The starting design is a nanobody that sits against an AQJ64_40280 family protein from an unclassified Streptomyces. Every structure and outcome here is a computed prediction, untested by experiment.

Target: MTVVLQWIDAGDELPETGSGVLGAVAGRYAKGPGSDFWVVLPMRFLERHVSETNGREFQDCFLDRGGVIRFPYDAPGPASPEGVTHWAYLPALPGTAFNHLVGHTVAPSLQAAFGLL

Starting nanobody: QVQLVESGGGSVQAGGSLRLSCAASGQKYKFIGYGWFRQAPGKEREGVAALSSASGRTYYADSVKGRFTVSLDNAKNTVYLQMNSLKPEDTALYYCAAGRIWDPNGVNEDDFGYWGQGTQVTVSA

This is the structural model for those sequences.
Amino acid sequence: MTVVLQWIDAGDELPETGSGVLGAVAGRYAKGPGSDFWVVLPMRFLERHVSETNGREFQDCFLDRGGVIRFPYDAPGPASPEGVTHWAYLPALPGTAFNHLVGHTVAPSLQAAFGLL
Amino acid sequence: QVQLVESGGGSVQAGGSLRLSCAASGQKYKFIGYGWFRQAPGKEREGVAALSSASGRTYYADSVKGRFTVSLDNAKNTVYLQMNSLKPEDTALYYCAAGRIWDPNGVNEDDFGYWGQGTQVTVSA
């Protein structure tokens, strides 16, 4: 079975707050040629985020698993957009409609996915 | 395209008052931080005041505390700077700025991605 991702332009539409998504992140590691990157990261989108360490407030940001904060890209252009260029919904777990299951439904859902029921 | 347009600048005698306005338009997504900066001739630009649209918290530079008040009309996307008891030292070009970061400990230029053209305030002795 093939899963097709639909990339959504972060300049056109943002996910709902609290959503886990895949983010396409553009940026630069350091000075010099070949330092550019464009990578896919699992991220969480927050319409509003408050840092617990310094009280800073952030609007419409994506957080990666390390807590690094990134914004939707500011301006399109050939030079080098920085930030989250696109996002996609997380794919569902095999044989389910959900990308996240916890609790008592996990075991039967796994059994069903492996054809044991 | 994002635009910030300041208005309300002008000339006033010491002890007078002025109210600056900054209308934000063209943003796809809301700003959380609004700030006012000023630059006197021959000096570096300095942060004057900032406001969070989310929490309503404000920050003022020591030189303006008790005299200046920043406020926001969310419905109009317009931030204001009420300047009372003006002094000749307040003479400067005043800039509005907006961004997606608000810092409770200061008004830092790096936190603001969008800037107005500036409006002149001149306070004569």
């Amino acid at each position: 079975m093939t899963v097709v991702l639909q990339w959504i332009d972060a300049g056109d539409e943002l996910p709902e707050t609290g959503s886990g998504v895949l983010g396409a992140v553009a940026g630069r590691y350091a000075k010099g040629p070949g330092s550019d990157f464009w990578v896919v990261l699992p991220m969480r989108f927050l319409e509003r985020h408050v840092s617990e360490t310094n009280g800073r407030e952030f609007q419409d940001c994506f957080l990666d698993r390390g807590g690094v904060i990134r914004f939707p890209y500011d301006a399109p252009g050939p030079a080098s957009p920085e930030g989250v260029t696109h996002w996609a919904y997380l794919p569902a777990l095999p044989g389910t409609a959900f990308n996240h299951l916890v609790g008592h439904t996990v075991a039967p859902s796994l059994q069903a996915a492996f054809g044991l029921l | 395209q994002v635009q910030l347009v300041e208005s309300g600048g002008g000339s006033v005698q010491a002890g007078g008052s002025l109210r600056l306005s900054c209308a934000a338009s063209g943003q796809k997504y809301k700003f959380i931080g609004y700030g006012w900066f000023r630059q006197a001739p021959g000096k570096e630009r300095e942060g004057v005041a900032a406001l969070s649209s989310a929490s309503g918290r404000t920050y003022y530079a020591d030189s303006v505390k008790g005299r200046f008040t920043v406020s926001l009309d969310n419905a109009k996307n317009t931030v204001y700077l009420q300047m009372n008891s003006l002094k000749p030292e307040d003479t400067a070009l005043y800039y509005c700025a907006a961004g997606r970061i608000w810092d409770p400990n200061g008004v830092n230029e790096d936190d603001f991605g969008y800037w107005g053209q500036g409006t002149q305030v001149t306070v004569s002795a």

Numbering is sequential along each chain, with no antibody scheme. In the nanobody's CDR3 loop, Arg100 and Trp102 pair backbone to backbone with Gln59 and Glu57 of a target strand. CDR2 gathers around target Glu57, while CDR1 reaches the target loop near Leu14. This design is the first reference, and each variant adds mutations to the current reference, the best nanobody so far.

Would serine 55 to proline, aspartate 103 to alanine and tyrosine 114 to valine disrupt predicted binding? Ser55 hydrogen-bonds to target Glu57, Asp103 salt-bridges target Arg56, and Tyr114 grazes target Asp74.

Yes, predicted binding weakens. The hydrogen bond and salt bridge vanish, as does nanobody Ser52's bond to Glu57, probably outweighing Val114's new contact with target Pro76.

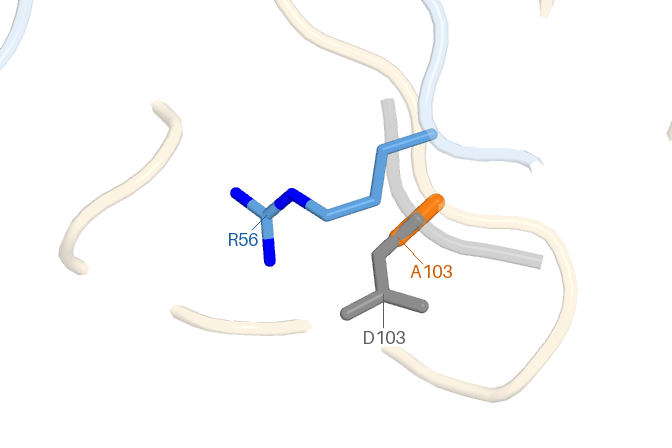
Aspartate 103 to alanine beside target Arg56, with the old side chain gray, the new orange and the target blue. These views use one predicted model apiece and draw its polar contacts as dashes; the text goes by what most predictions agree on, which may be fewer bonds.

Is a variant with alanine 54 to serine, tryptophan 102 to phenylalanine and asparagine 108 to aspartate expected to keep, gain or lose binding? Ala54 rests on target Arg48 and Trp102 on target Glu57, while Asn108 has no lasting contact.

A gain is predicted, and this becomes the reference. Ser54's hydroxyl bonds to Arg48, and Phe102 preserves the backbone pairing. Nanobody Arg100 gains a salt bridge to target Asp60, and nanobody Asn105 bonds to target Asn54's backbone. These polar links may help, though no mutation can be credited alone.

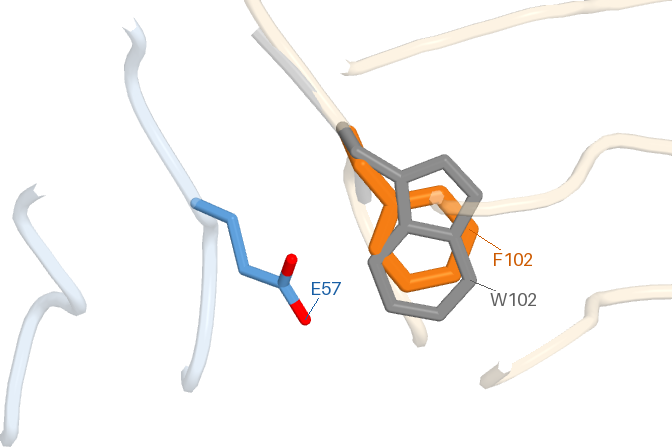
Tryptophan 102 to phenylalanine beside target Glu57.

Is modelled binding tighter or looser with tyrosine 29 to lysine, phenylalanine 102 to leucine and tyrosine 114 to lysine? Tyr29 brushes target Asp60, Phe102 lies against target Glu57, and Tyr114 has no regular partner.

Far looser, the prediction says, with no reliable placement. Losing three aromatic rings may be responsible, particularly the one on the target strand.

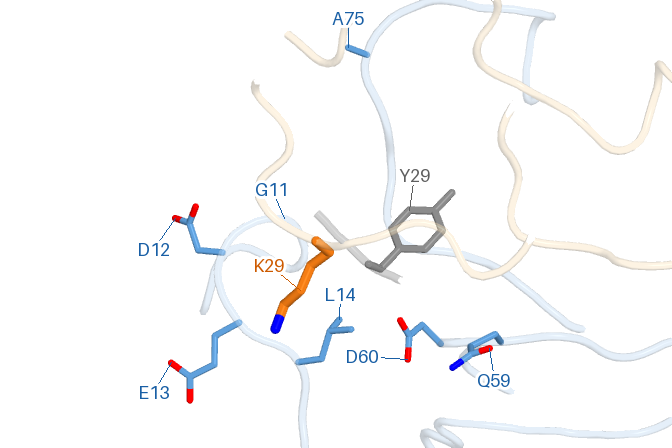
Tyrosine 29 to lysine near target Leu14 and Asp60.

Is the effect of serine 54 to threonine and aspartate 103 to glycine positive, negative or null? The old residues hold target Arg48 and Arg56, respectively.

Strongly negative for predicted affinity, and the pose becomes uncertain. Glycine removes the charge that complements Arg56 and may slacken CDR3.

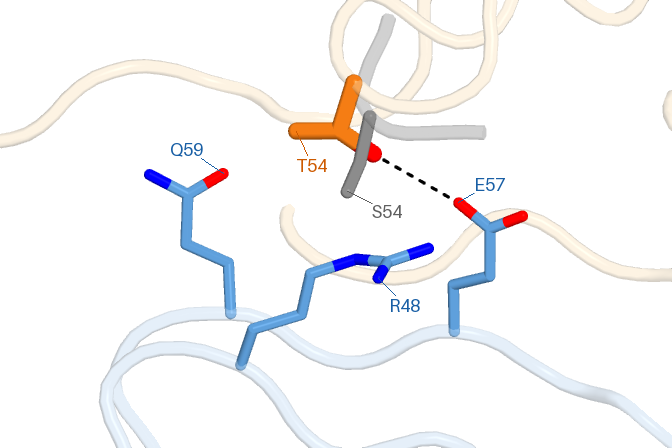
Serine 54 to threonine near target Arg48 and Glu57.

How does a variant with serine 52 to isoleucine, serine 54 to valine and aspartate 110 to lysine compare with the reference? The serines hydrogen-bond to target Glu57 and Arg48, while Asp110 has no stable contact.

Its computed affinity falls far short, and no dependable pose emerges. Branched hydrocarbons cannot replace hydroxyl bonds, so they probably suit these charged partners poorly.

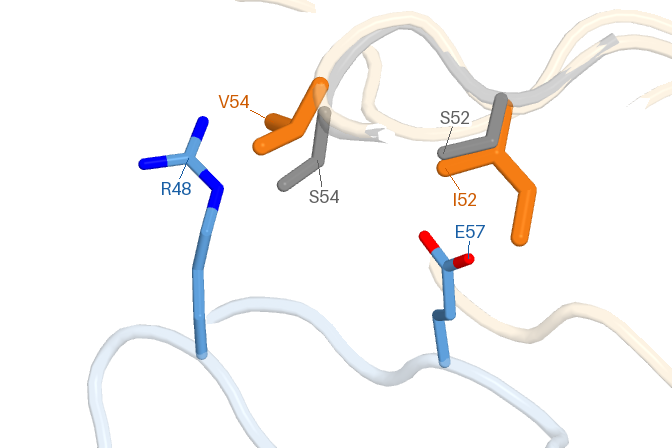
Serine 54 to valine and serine 52 to isoleucine, overlaid on the earlier pose near target Arg48 and Glu57.

Would tyrosine 29 to histidine, serine 52 to methionine and tyrosine 114 to serine be worth keeping? Tyr29 skims target Asp60, Ser52 bonds to target Glu57, and Tyr114 is unengaged.

No, modelled binding declines. His29 bonds to target Ala10's backbone and meets target Gly11 and Leu14, but Met52 merely leans on Glu57, and nanobody Ser54 loses target Arg48. The missing CDR2 bonds plausibly cost more than CDR1 gains.

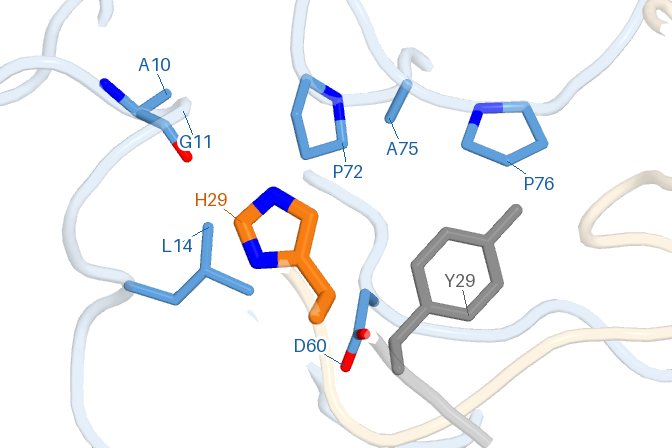
Tyrosine 29 to histidine near target Ala10, Gly11 and Leu14.

Would computed binding be disrupted by serine 52 to aspartate, serine 55 to glutamate and isoleucine 101 to arginine? Both serines bond to target Glu57, and Ile101 nestles against target Phe58 and Phe71.

Yes, severely in the prediction, which finds no convincing pose. The new acids likely repel Glu57, and arginine brings charge to a hydrophobic patch.

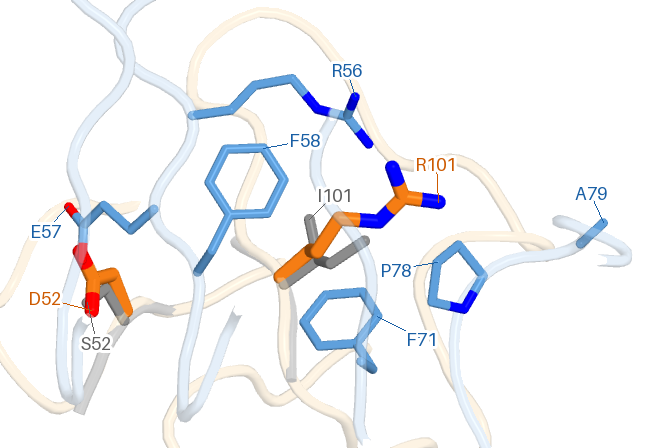
Isoleucine 101 to arginine and serine 52 to aspartate, overlaid on the earlier pose near target Glu57, Phe58 and Phe71.

Is predicted binding kept, gained or lost with arginine 100 to threonine, phenylalanine 102 to glutamine and tyrosine 114 to valine? Besides pairing with the strand alongside Phe102, Arg100 touches target Phe71 and Pro72 and salt-bridges target Asp60. Tyr114 lacks a partner.

A large loss is expected, with the placement unresolved. The paired backbone may need support from the larger side chains.

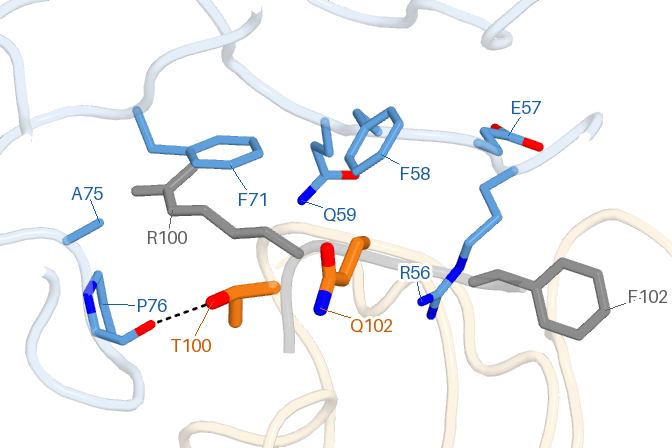
Arginine 100 to threonine and phenylalanine 102 to glutamine near target Glu57, Gln59 and Phe71.

Do arginine 100 to tyrosine, phenylalanine 102 to lysine and aspartate 110 to valine tighten or loosen modelled binding? The first two positions grip target Gln59 and Glu57, while Asp110 holds nothing steadily.

They loosen predicted binding greatly, leaving no trustworthy pose. Size alone seems insufficient along the strand, although the mutation at 110 may contribute.

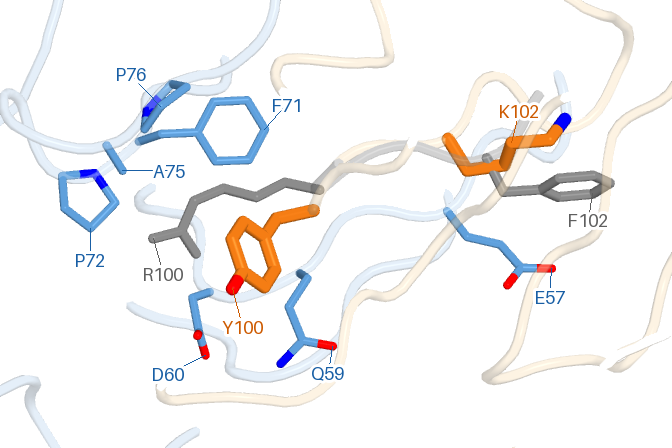
Arginine 100 to tyrosine and phenylalanine 102 to lysine, overlaid on the earlier pose near target Glu57, Gln59 and Asp60.

Do serine 54 to proline and proline 104 to isoleucine have a positive, negative or null effect? Ser54 bonds to target Arg48, and Pro104 sits against target Gly55 and Arg56.

The computed effect is sharply negative, and the pose is doubtful. Proline restricts the backbone, so adding one and removing another could reshape both loops.

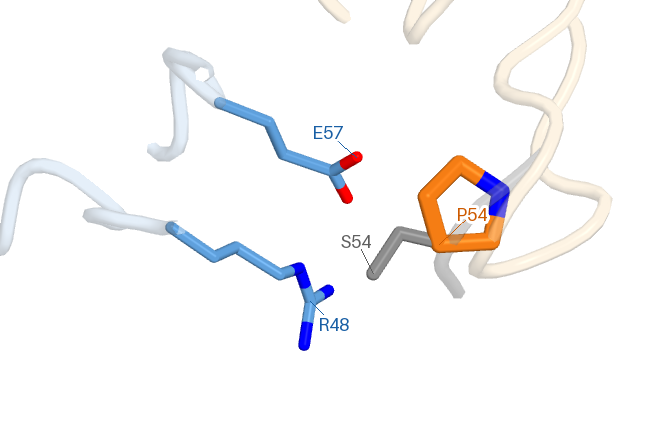
Serine 54 to proline near target Arg48 and Glu57.

How does expected affinity compare after proline 104 to leucine, asparagine 105 to leucine and aspartate 111 to glutamate? Together the old residues hold target Asn54, Gly55 and Arg56.

It is predicted to fall far below the reference. Glu111 keeps the salt bridge to Arg56, but neither leucine settles on the target. The nanobody shifts, and its Ser52 and Ser54 lose their hydrogen bonds, suggesting that this stretch of CDR3 helps position CDR2.

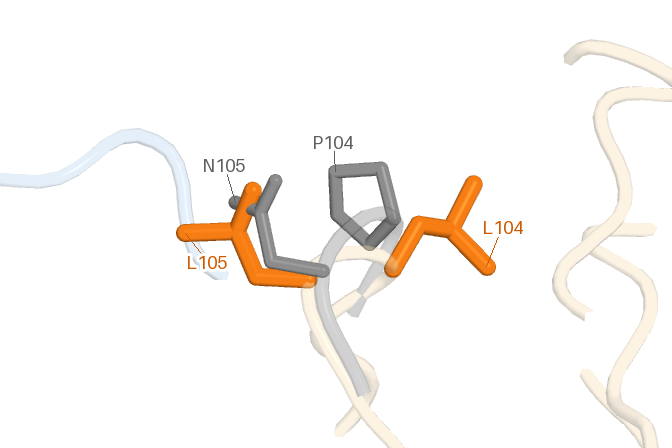
Proline 104 to leucine and asparagine 105 to leucine, with the old nanobody overlaid on the new pose.

Is it worth adopting isoleucine 101 to leucine, phenylalanine 102 to leucine and aspartate 110 to valine? Ile101 meets target Phe58 and Phe71, Phe102 meets target Glu57, and Asp110 has no consistent partner.

No, expected binding drops steeply, with no credible pose. Both leucines are hydrophobic, so shape may matter as much as oiliness, though losing Asp110 could also hurt.

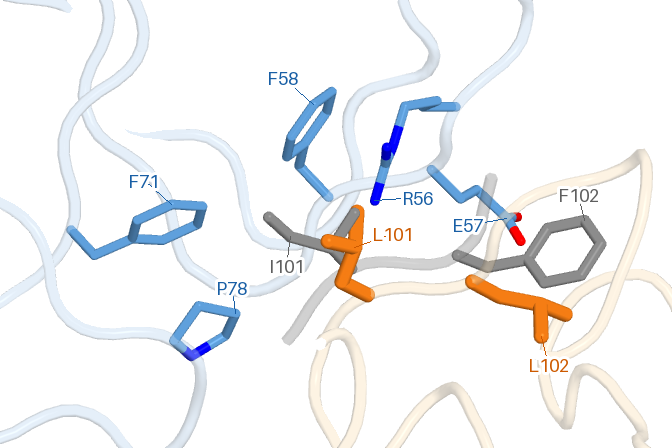
Isoleucine 101 to leucine and phenylalanine 102 to leucine near target Glu57, Phe58 and Phe71.

Would tyrosine 34 to lysine and glycine 113 to arginine disrupt modelled binding? Neither old residue touches the target consistently.

No, they enhance predicted binding, and this becomes the reference. Arg113 salt-bridges target Asp74, while Lys34 finds no lasting partner. In CDR1, Lys28 bonds to target Asp12's backbone, and Lys30 and Ile32 make backbone hydrogen bonds to target Gln59. The benefit may partly come from how the loops settle.

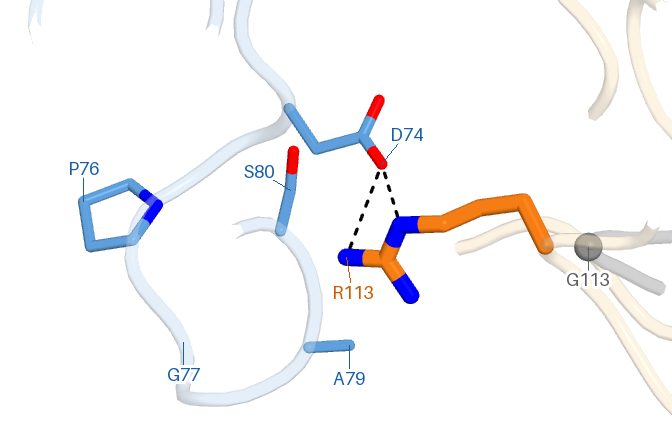
Glycine 113 to arginine near target Asp74 and Pro76.

Is a variant with tyrosine 29 to phenylalanine, phenylalanine 31 to leucine and arginine 113 to glycine expected to keep, gain or lose binding? Tyr29 now rests on target Leu14, Phe31 grazes target Gln59, and Arg113 pairs with target Asp74.

A loss is predicted. The Leu14 contact, the salt bridge and the three new CDR1 hydrogen bonds disappear, and fresh CDR1 packing on the target strand apparently cannot compensate.

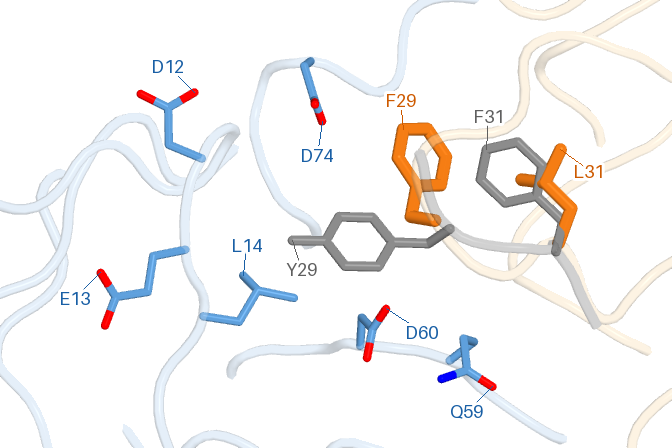
Tyrosine 29 to phenylalanine and phenylalanine 31 to leucine near target Leu14 and Gln59.

Is the nanobody predicted to bind more tightly or more loosely with serine 54 to alanine, phenylalanine 102 to tryptophan and arginine 113 to glycine? The old residues engage target Arg48, Glu57 and Asp74, respectively.

More loosely, by prediction. Trp102 keeps the strand pairing, but Ala54 cannot hydrogen-bond to Arg48, Gly113 loses Asp74, and nanobody Lys28 releases target Asp12. Fewer polar links and a more flexible CDR3 are plausible causes.

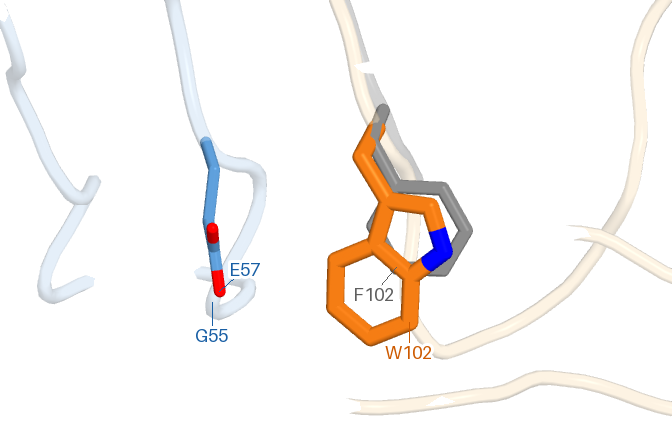
Phenylalanine 102 to tryptophan near target Gly55 and Glu57.

Is the effect of phenylalanine 102 to valine and tyrosine 114 to arginine positive, negative or null? Phe102 covers target Glu57, and Tyr114 now hydrogen-bonds to target Asp74.

Strongly negative for modelled affinity, even though Arg114 salt-bridges Asp74. Val102 retains the backbone bond but loses its packing against Glu57, as does nanobody Arg57, again suggesting that the ring matters.

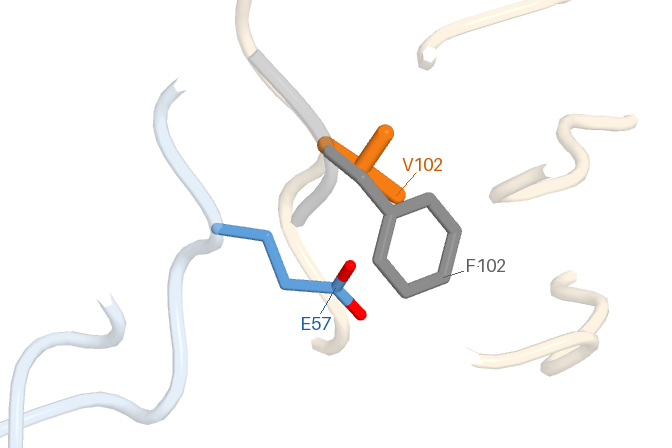
Phenylalanine 102 to valine beside target Glu57.

How does a variant with arginine 57 to lysine and arginine 113 to alanine compare? Arg57 bonds to target Gly55's backbone and salt-bridges target Glu57, while Arg113 salt-bridges target Asp74.

Its predicted affinity closely matches the reference, which stays in place. Lys57 only brushes Glu57, and Ala113 skims the target loop around Pro76. The contacts do not explain this tolerance, but both salt bridges appear dispensable.

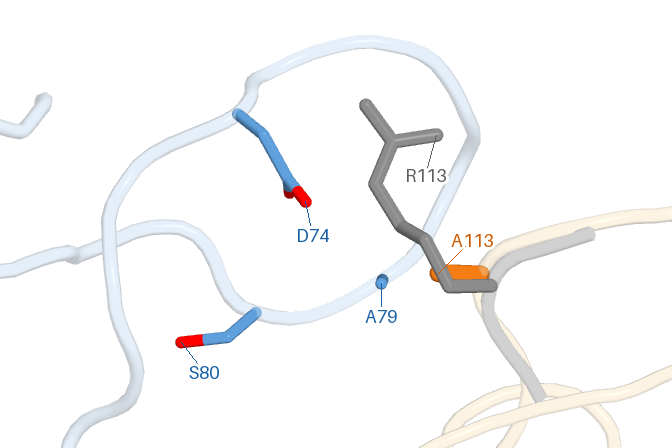
Arginine 113 to alanine near target Asp74.

The best design carries alanine 54 to serine, tryptophan 102 to phenylalanine, asparagine 108 to aspartate, tyrosine 34 to lysine and glycine 113 to arginine. It is predicted to bind far better than the start, with a confidently modelled interface.

Final nanobody: QVQLVESGGGSVQAGGSLRLSCAASGQKYKFIGKGWFRQAPGKEREGVAALSSSSGRTYYADSVKGRFTVSLDNAKNTVYLQMNSLKPEDTALYYCAAGRIFDPNGVDEDDFRYWGQGTQVTVSA

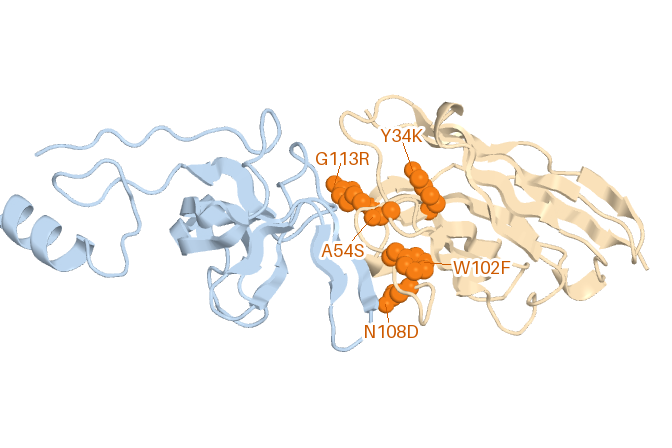
The final complex, with the target pale blue, the nanobody pale orange and mutated side chains as orange spheres.

The predictions favor a CDR3 that pairs with the target strand at Glu57 and Gln59. They prefer arginine at nanobody position 100, isoleucine at 101 against target Phe58 and Phe71, and an aromatic ring at 102. Nanobody Pro104 and Asn105 fit around target Gly55, while acids at 103 and 111 complement target Arg56. In CDR2, small serines at 52, 54 and 55 suit target Glu57 and Arg48, and CDR1 adds hydrogen bonds to target Asp12 and Gln59. At nanobody position 113, avoiding glycine may matter more than supplying charge.

Because the mutations come in groups, each preference is an inference. Taken together, the predictions argue against nonaromatic residues at 102, bulky, acidic or proline replacements for the CDR2 serines, and removing the nanobody's Asp103 or Pro104.